The target was AVO41_02975, a UPF0102 protein from Piscirickettsiaceae, or possibly one domain of it. Its site combined a helix face, strands and loops, including the C-terminal tail.

Target sequence: MGWFSQRTGQHKERQAARWLKQQGVHIITRNYRCKGGEIDLIGQTQDKILVFFEVKHRQTSDQGHPAEALTPQKQQRLLHAAQRFVQQHPKYQCDPMRFDLLTFLGEQTTPDWWPAAFGGW

Starting 71-residue minibinder: MTEEEFKRRMRPIIRREVRRLAREGLKAAGAKAASERLIAEYGLDSDGAFFVDIELSYLVELAKRELRRRQ

The predicted pose of the binder on its target:
């Protein structure tokens, strides 16, 4: 995560939300938190895929593969939080669901979008 | 049944559905319909449905990547 503060992370999450809206994604909630987990953004695509987004900011391209940003521990926290969200919002129960990663490099205002960054199994 | 036993039993079933969807174009509406069929056929509760929805969508995206790689 480099040197970025909590305030910087919130800025990139707002940038991600704006960019996703431009891509046609309906943002359902931001900064969803529950015991044991949190999700930066939750949205739904135009073809009704419920997507749980993690937003990461990278200082340089040398910070490795996007999969390195999603440790097994982080994946478990995201999975737990997503499960709790769906329990609280049963209207999404039969929608396709996935976990996506958005990465910002340096001062870029346009993220790279990595669909289906990991699965539940 | 345990989570691990559930996953073991459902994995081949979900993979069969993904192969069917691949013949139909791997569309989100098809994936939604497949999830609904599996939930109804196997009487899945909300937790089981959640895991099916996650895995089905993930495997559909992997299948899309594989098709693009072969083209």
């Amino acid at each position: 995560m480099g040197w970025f503060s909590q305030r910087t992370g919130q800025h990139k999450e707002r940038q991600a939300a704006r960019w996703l809206k431009q891509q046609g994604v309906h943002i359902i909630t931001r900064n969803y938190r529950c015991k044991g987990g949190e999700i930066d953004l939750i949205g739904q695509t135009q073809d009704k895929i419920l997507v749980f987004f993690e937003v990461k900011h990278r200082q340089t391209s040398d910070q490795g593969h996007p999969a390195e940003a999603l440790t097994p521990q982080k994946q478990q926290r995201l999975l737990h939080a997503a499960q709790r969200f769906v329990q609280q919002h049963p209207k999404y129960q039969c929608d396709p669901m996935r976990f996506d990663l958005l990465t910002f490099l340096g001062e870029q205002t346009t993220p790279d979008w990595w669909p289906a960054a990991f699965g539940g199994w | 049944m345990t989570e691990e036993e559930f996953k073991r039993r459902m994995r081949p079933i979900i993979r069969r559905e993904v192969r069917r969807l691949a013949r139909e174009g791997l569309k989100a509406a098809g994936a939604k319909a497949a999830s609904e069929r599996l939930i109804a056929e196997y009487g899945l509760d909300s937790d089981g449905a959640f895991f099916v929805d996650i895995e089905l969508s993930y495997l559909v995206e992997l299948a899309k990547r594989e098709l693009r790689r072969r083209q």

The binder's third helix ran across the site, its first met target Trp121, and its second lay against the target loop around Asp95. Each step made substitutions in the baseline, the best binder so far. All structures and binding outcomes here were computed, and none came from an experiment.

## Step 1: Position 51

Phe51 to Leu, in the third helix, was predicted to diminish binding. The ring had touched target Leu79 and Trp121; leucine kept only Trp121, adding a backbone hydrogen bond. The smaller side chain probably filled this space less well.

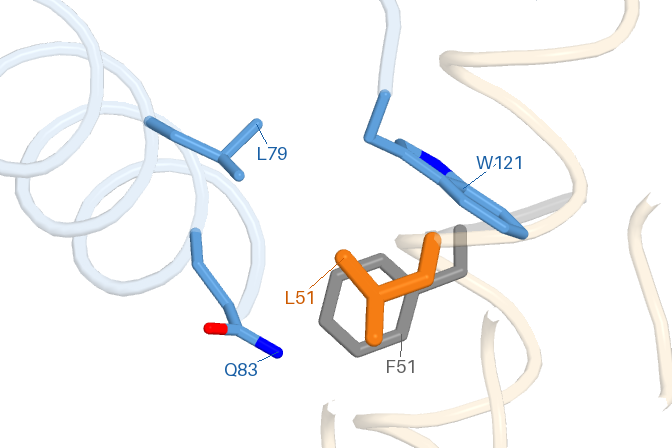
Phe51 to Leu, with the old side chain gray, the new one orange, and target Leu79, Gln83 and Trp121 blue. Only one of the repeated predictions is pictured each time, with dashes for its possible hydrogen bonds; some don't hold up in repeat predictions, and the text doesn't count them.

## Step 2: Positions 32, 49 and 55

Together, Lys32 to Asn, Ala49 to Tyr and Glu55 to Leu were predicted to diminish binding sharply. The original residues had, respectively, formed a salt bridge with target Asp95, grazed Gln93 and leaned on Trp121. No reliable pose emerged, and no single substitution could be blamed.

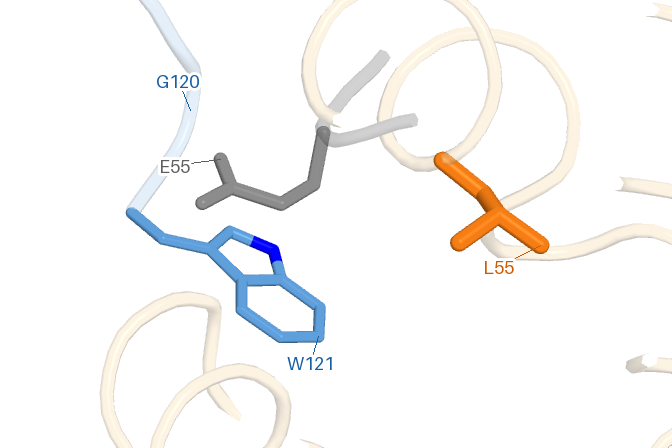
Glu55 to Leu, overlaid on the baseline pose beside target Gly120 and Trp121.

## Step 3: Positions 7, 51 and 55

Lys7 to Arg, Phe51 to Tyr and Glu55 to Asp were predicted to diminish binding greatly. All three original side chains had rested on target Trp121. The variant could not be placed confidently, suggesting that similar chemistry was not enough around this ring.

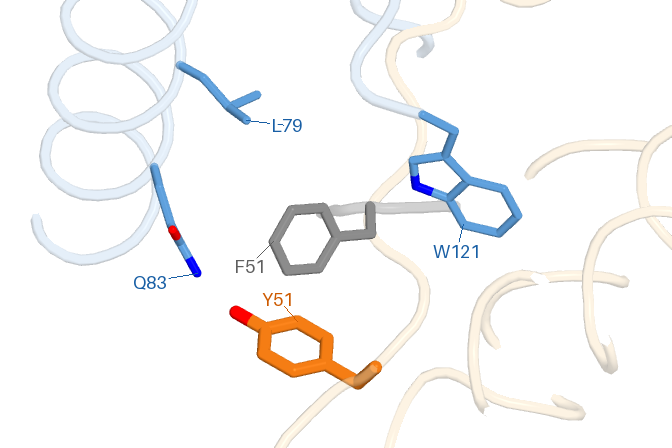
Phe51 to Tyr, overlaid on the baseline pose near target Leu79, Gln83 and Trp121.

## Step 4: Position 50

Changing Phe50 to Ile was predicted to diminish binding severely. This third-helix ring had nestled among target Leu79, Ala82, Gln83, Val86 and Met97. A shorter, branched side chain probably could not cover that largely hydrophobic patch, though the new pose was too uncertain to tell.

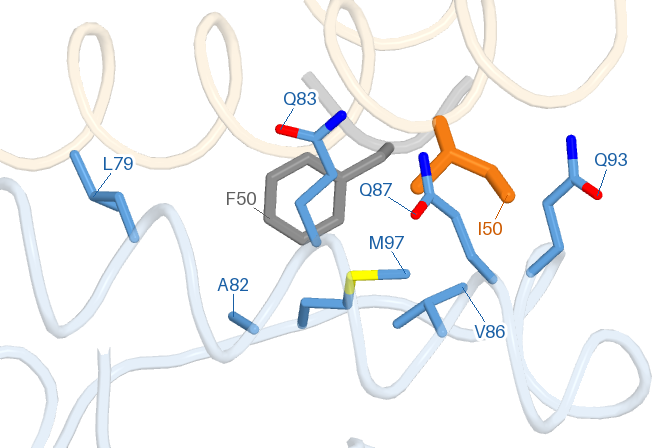
Phe50 to Ile among target Leu79, Ala82, Gln83, Val86 and Met97.

## Step 5: Position 47

Binder Asp47 to Phe was predicted to diminish binding markedly. Hydrogen bonds to target Gln83 and Gln87 gave way to packing against Gln83, and binder Lys32 lost its salt bridge. A bulky nonpolar ring may have been a poor neighbour for these polar amides.

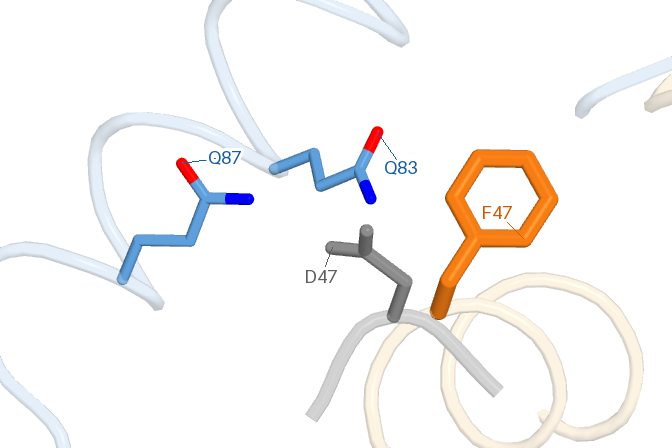
Binder Asp47 to Phe beside target Gln83 and Gln87.

## Step 6: Position 55

On its own, Glu55 to Ile was predicted to diminish binding greatly. Glutamate had lain against target Trp121, whereas isoleucine yielded no dependable pose. A long, flexible side chain with a polar tip may have suited the target's tail better.

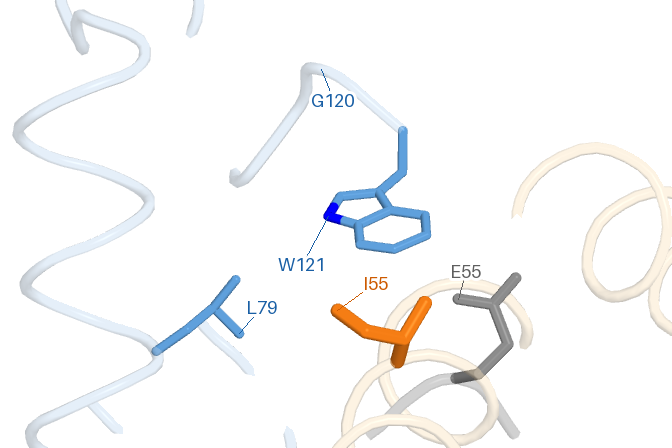
Glu55 to Ile near target Leu79, Gly120 and Trp121.

## Step 7: Positions 36, 47 and 58

Combining Glu36 to Lys, Asp47 to Glu and Tyr58 to Arg was predicted to diminish binding steeply. Glu36 had touched target Cys94, Asp47 had bonded to the two glutamines, and Tyr58 had covered target Ala116, Phe118 and Gly119. Without a trustworthy new pose, the cause remained unresolved.

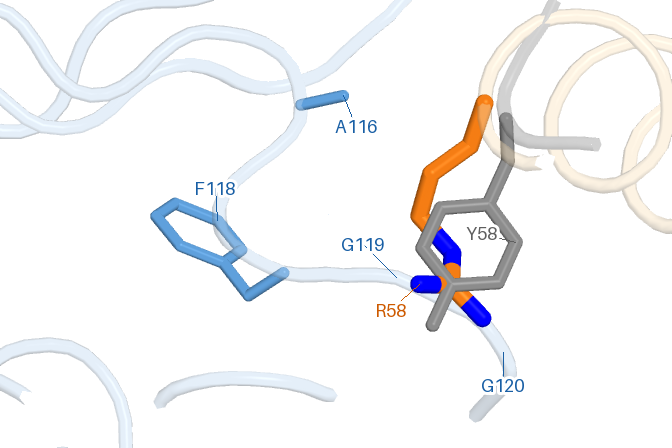
Tyr58 to Arg beside target Ala116, Phe118, Gly119 and Gly120.

## Step 8: Position 53

Asp53 to Asn, in the third helix, was predicted to boost binding and entered the baseline. Aspartate had simply rested against target Cys94 and Met97. Asparagine hydrogen-bonded to the backbone of target Gln93 and Asp95 and fitted against Asp95, Pro96 and Met97. Its amide can donate hydrogen bonds to backbone carbonyls, as a carboxylate cannot, which probably explained the gain.

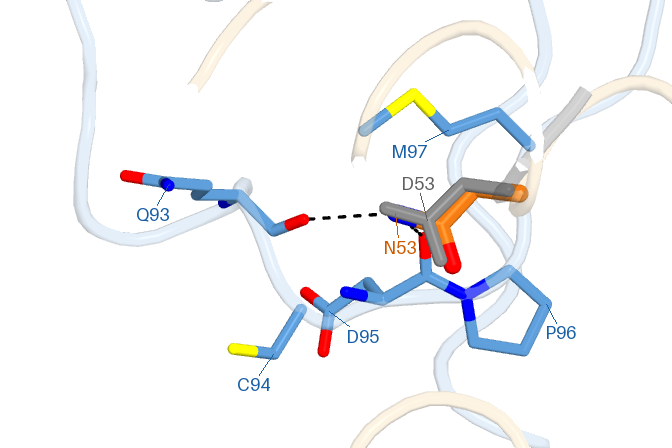
Asp53 to Asn alongside target Gln93 through Met97.

## Step 9: Position 54

The substitution of Ile54 to Pro was predicted to diminish binding heavily. Proline still reached target Met97 and Phe99 but lost Gly119. Lacking a backbone amide hydrogen, it probably also disturbed the binder's main interface helix.

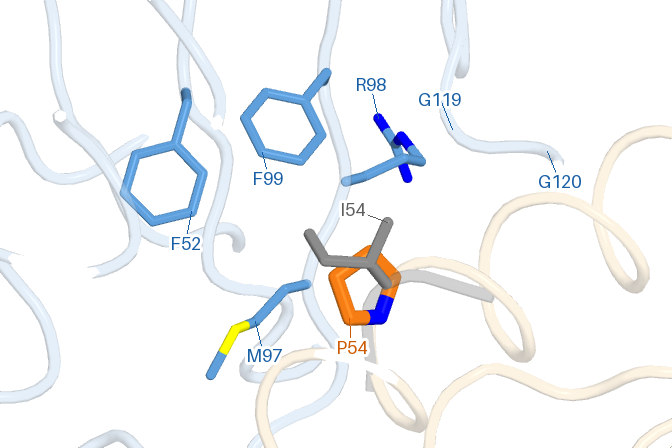
Ile54 to Pro near target Met97, Phe99 and Gly119.

## Step 10: Position 65

Arg65 to Met was predicted to leave binding about unchanged, and the baseline kept arginine. A hydrogen bond to the backbone of target Pro115 became a glancing contact, so this bond, late in the third helix, apparently contributed little.

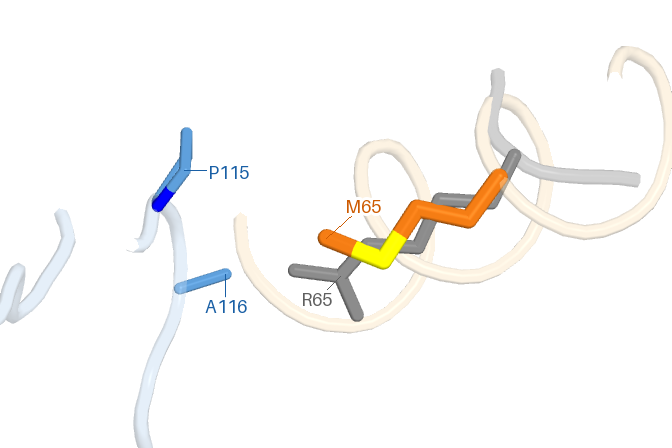
Arg65 to Met beside target Pro115 and Ala116.

## Step 11: Position 50

Phe50 to His was predicted to diminish binding substantially. Histidine kept target Ala82 and Gln83 but lost Leu79, Val86 and Met97. The smaller, more polar ring seemed a poor match for those hydrophobic side chains.

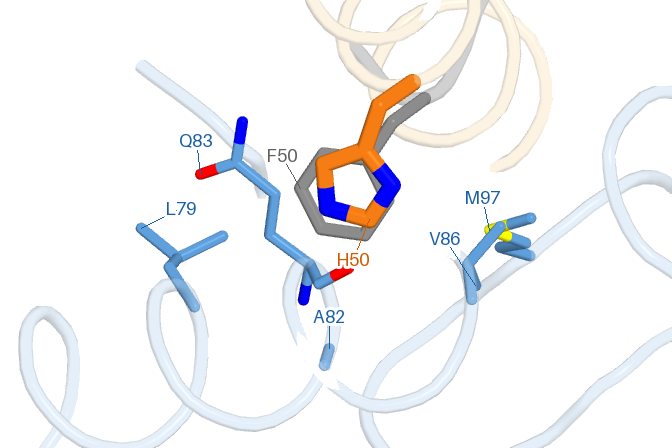
Phe50 to His with target Leu79, Ala82, Gln83, Val86 and Met97.

## Step 12: Position 47

With binder Asp47 to Glu alone, predicted binding held roughly steady, and aspartate stayed. Glutamate lost the hydrogen bonds to target Gln83 and Gln87, only brushing Gln83. Those bonds therefore looked dispensable, and phenylalanine's earlier penalty more likely reflected its bulk or nonpolar character.

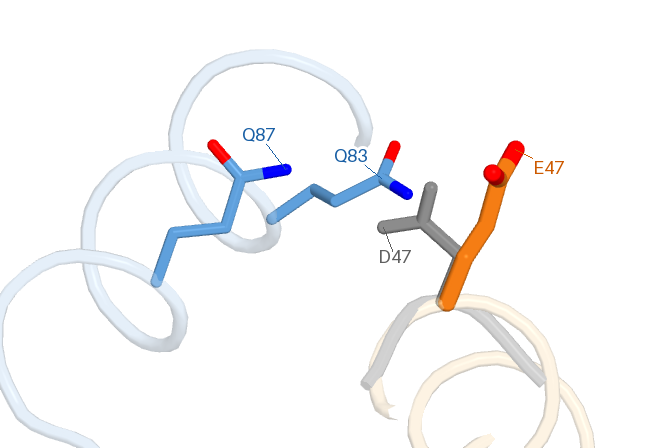
Binder Asp47 to Glu near target Gln83 and Gln87.

## Step 13: Position 49

Ala49 to Thr was predicted to diminish binding sharply. Alanine had only grazed target Gln93, and threonine gave no credible pose. So light a contact did not explain the loss, although a larger side chain may have crowded this part of the third helix.

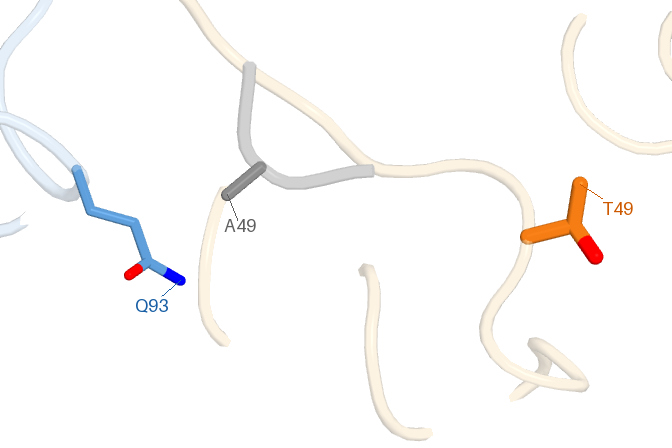
Ala49 to Thr, overlaid on the baseline pose beside target Gln93.

## Step 14: Position 51

Changing Phe51 to Trp was predicted to boost binding, and it was carried forward. In this baseline, phenylalanine had contacted only target Trp121. Tryptophan also reached Leu79 and Gly120 and added a backbone hydrogen bond to Trp121. Its larger ring plausibly bridged the target's helix and tail, which leucine had not done.

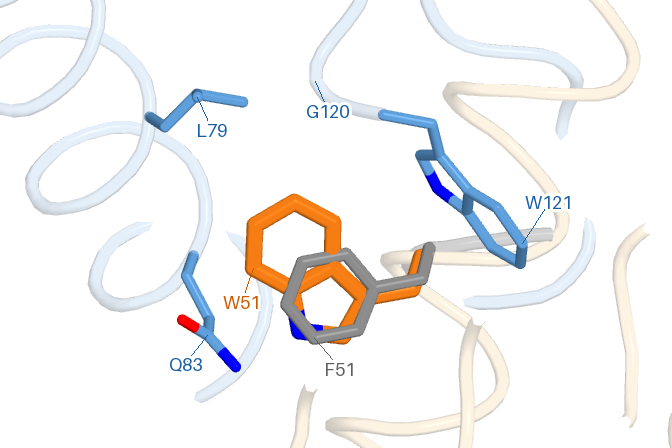
Phe51 to Trp among target Leu79, Gln83, Gly120 and Trp121.

## Step 15: Positions 7, 44 and 55

As a group, Lys7 to Ile, Leu44 to Asp and Glu55 to Lys were predicted to diminish binding. Position 7 lost its hydrogen bond to the backbone of target Gly120, and loop position 44 its faint contact with target Gln93. Lys55 gained bonds to the backbone of target Gly119 and Gly120, but binder Trp51 lost its hold on Trp121. That may have outweighed the gains, though no substitution was tested alone.

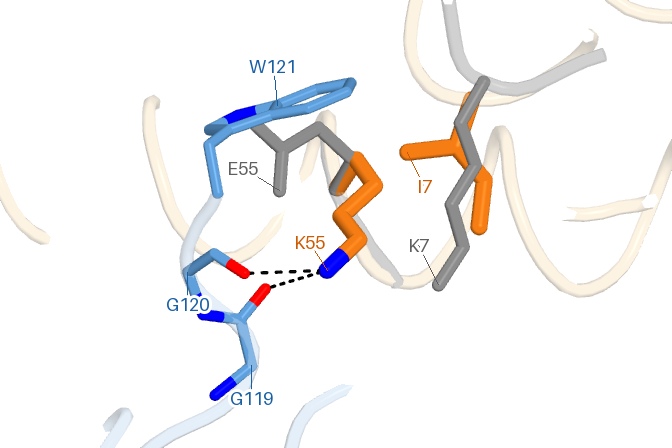
Glu55 to Lys and Lys7 to Ile around target Gly119, Gly120 and Trp121.

## Step 16: Position 50

Phe50 to Trp was predicted to diminish binding greatly. Tryptophan touched the same five target residues, while binder Asp47 lost both hydrogen bonds and others formed elsewhere. The contacts gave no clear explanation; perhaps the larger ring shifted how the helix sat.

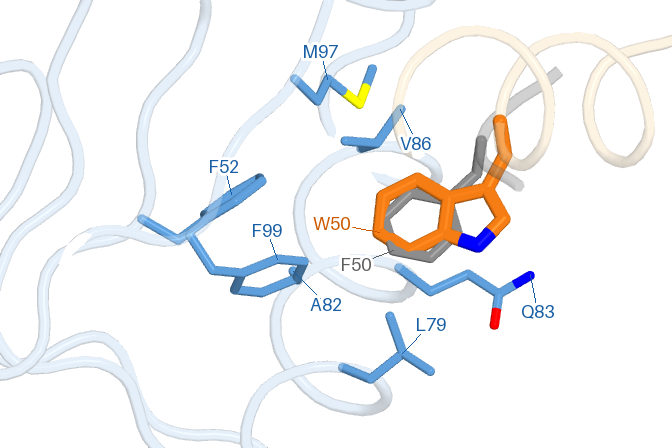
Phe50 to Trp among target Leu79, Ala82, Gln83, Val86 and Met97.

## Step 17: Positions 28, 31 and 34

Ala28 to Pro, Ala31 to Leu and Ala34 to Val, all in the second helix, were predicted to boost binding and were kept. Pro28 retained the contact with target Asp47, Leu31 settled against target Pro96 where alanine had hardly reached, and Val34, like alanine, made no lasting target contact. Binder Ser35 and Asn53 gained hydrogen bonds to the backbone of target Cys94 and Met97, respectively. Fuller hydrophobic packing may have helped, but the credit belonged to the set.

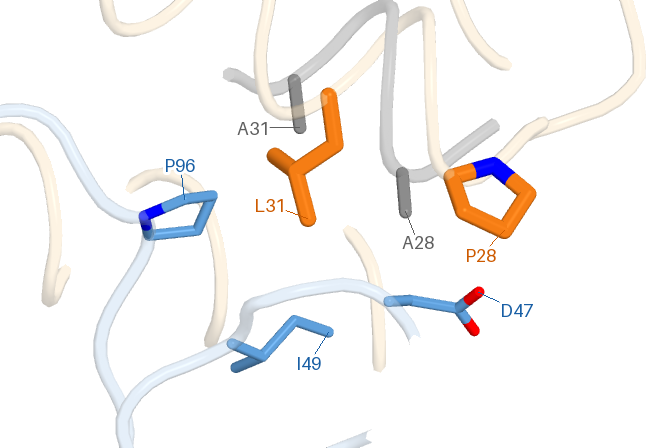
Ala28 to Pro and Ala31 to Leu near target Asp47, Ile49 and Pro96.

## What the target wanted

The best design came from step 17 and carried Ala28 to Pro, Ala31 to Leu, Ala34 to Val, Phe51 to Trp and Asp53 to Asn. It was predicted to bind far better than the start, with a confidently modelled interface.

Final sequence: MTEEEFKRRMRPIIRREVRRLAREGLKPAGLKAVSERLIAEYGLDSDGAFWVNIELSYLVELAKRELRRRQ

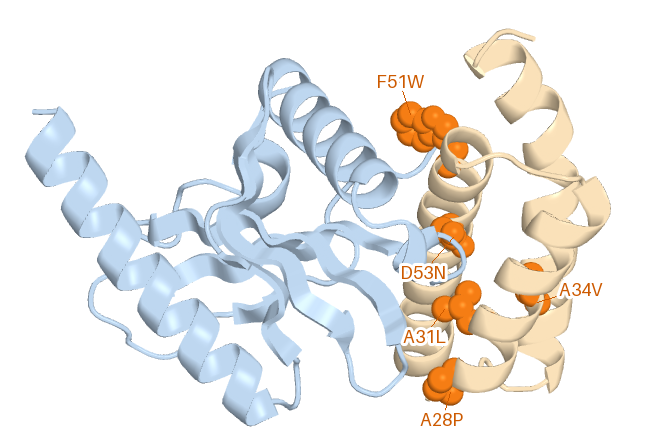
The final complex, with the target pale blue, the binder pale orange and the substituted side chains as orange spheres.

The predictions favored an interface carried by the binder's third helix: phenylalanine at 50 on the hydrophobic patch, tryptophan at 51 between target Leu79 and Trp121, an amide at 53 bonding to the target's loop backbone, and isoleucine at 54 against target Met97 and Phe99. Around that core they preferred a small alanine at 49, glutamate at 55 and either acidic residue at 47, while 65 tolerated methionine. In the second helix, they favored Pro28, Leu31 and Val34 together.

They argued against resizing the side chain at 50, or placing leucine at 51, phenylalanine at 47, threonine at 49, proline at 54 or isoleucine at 55.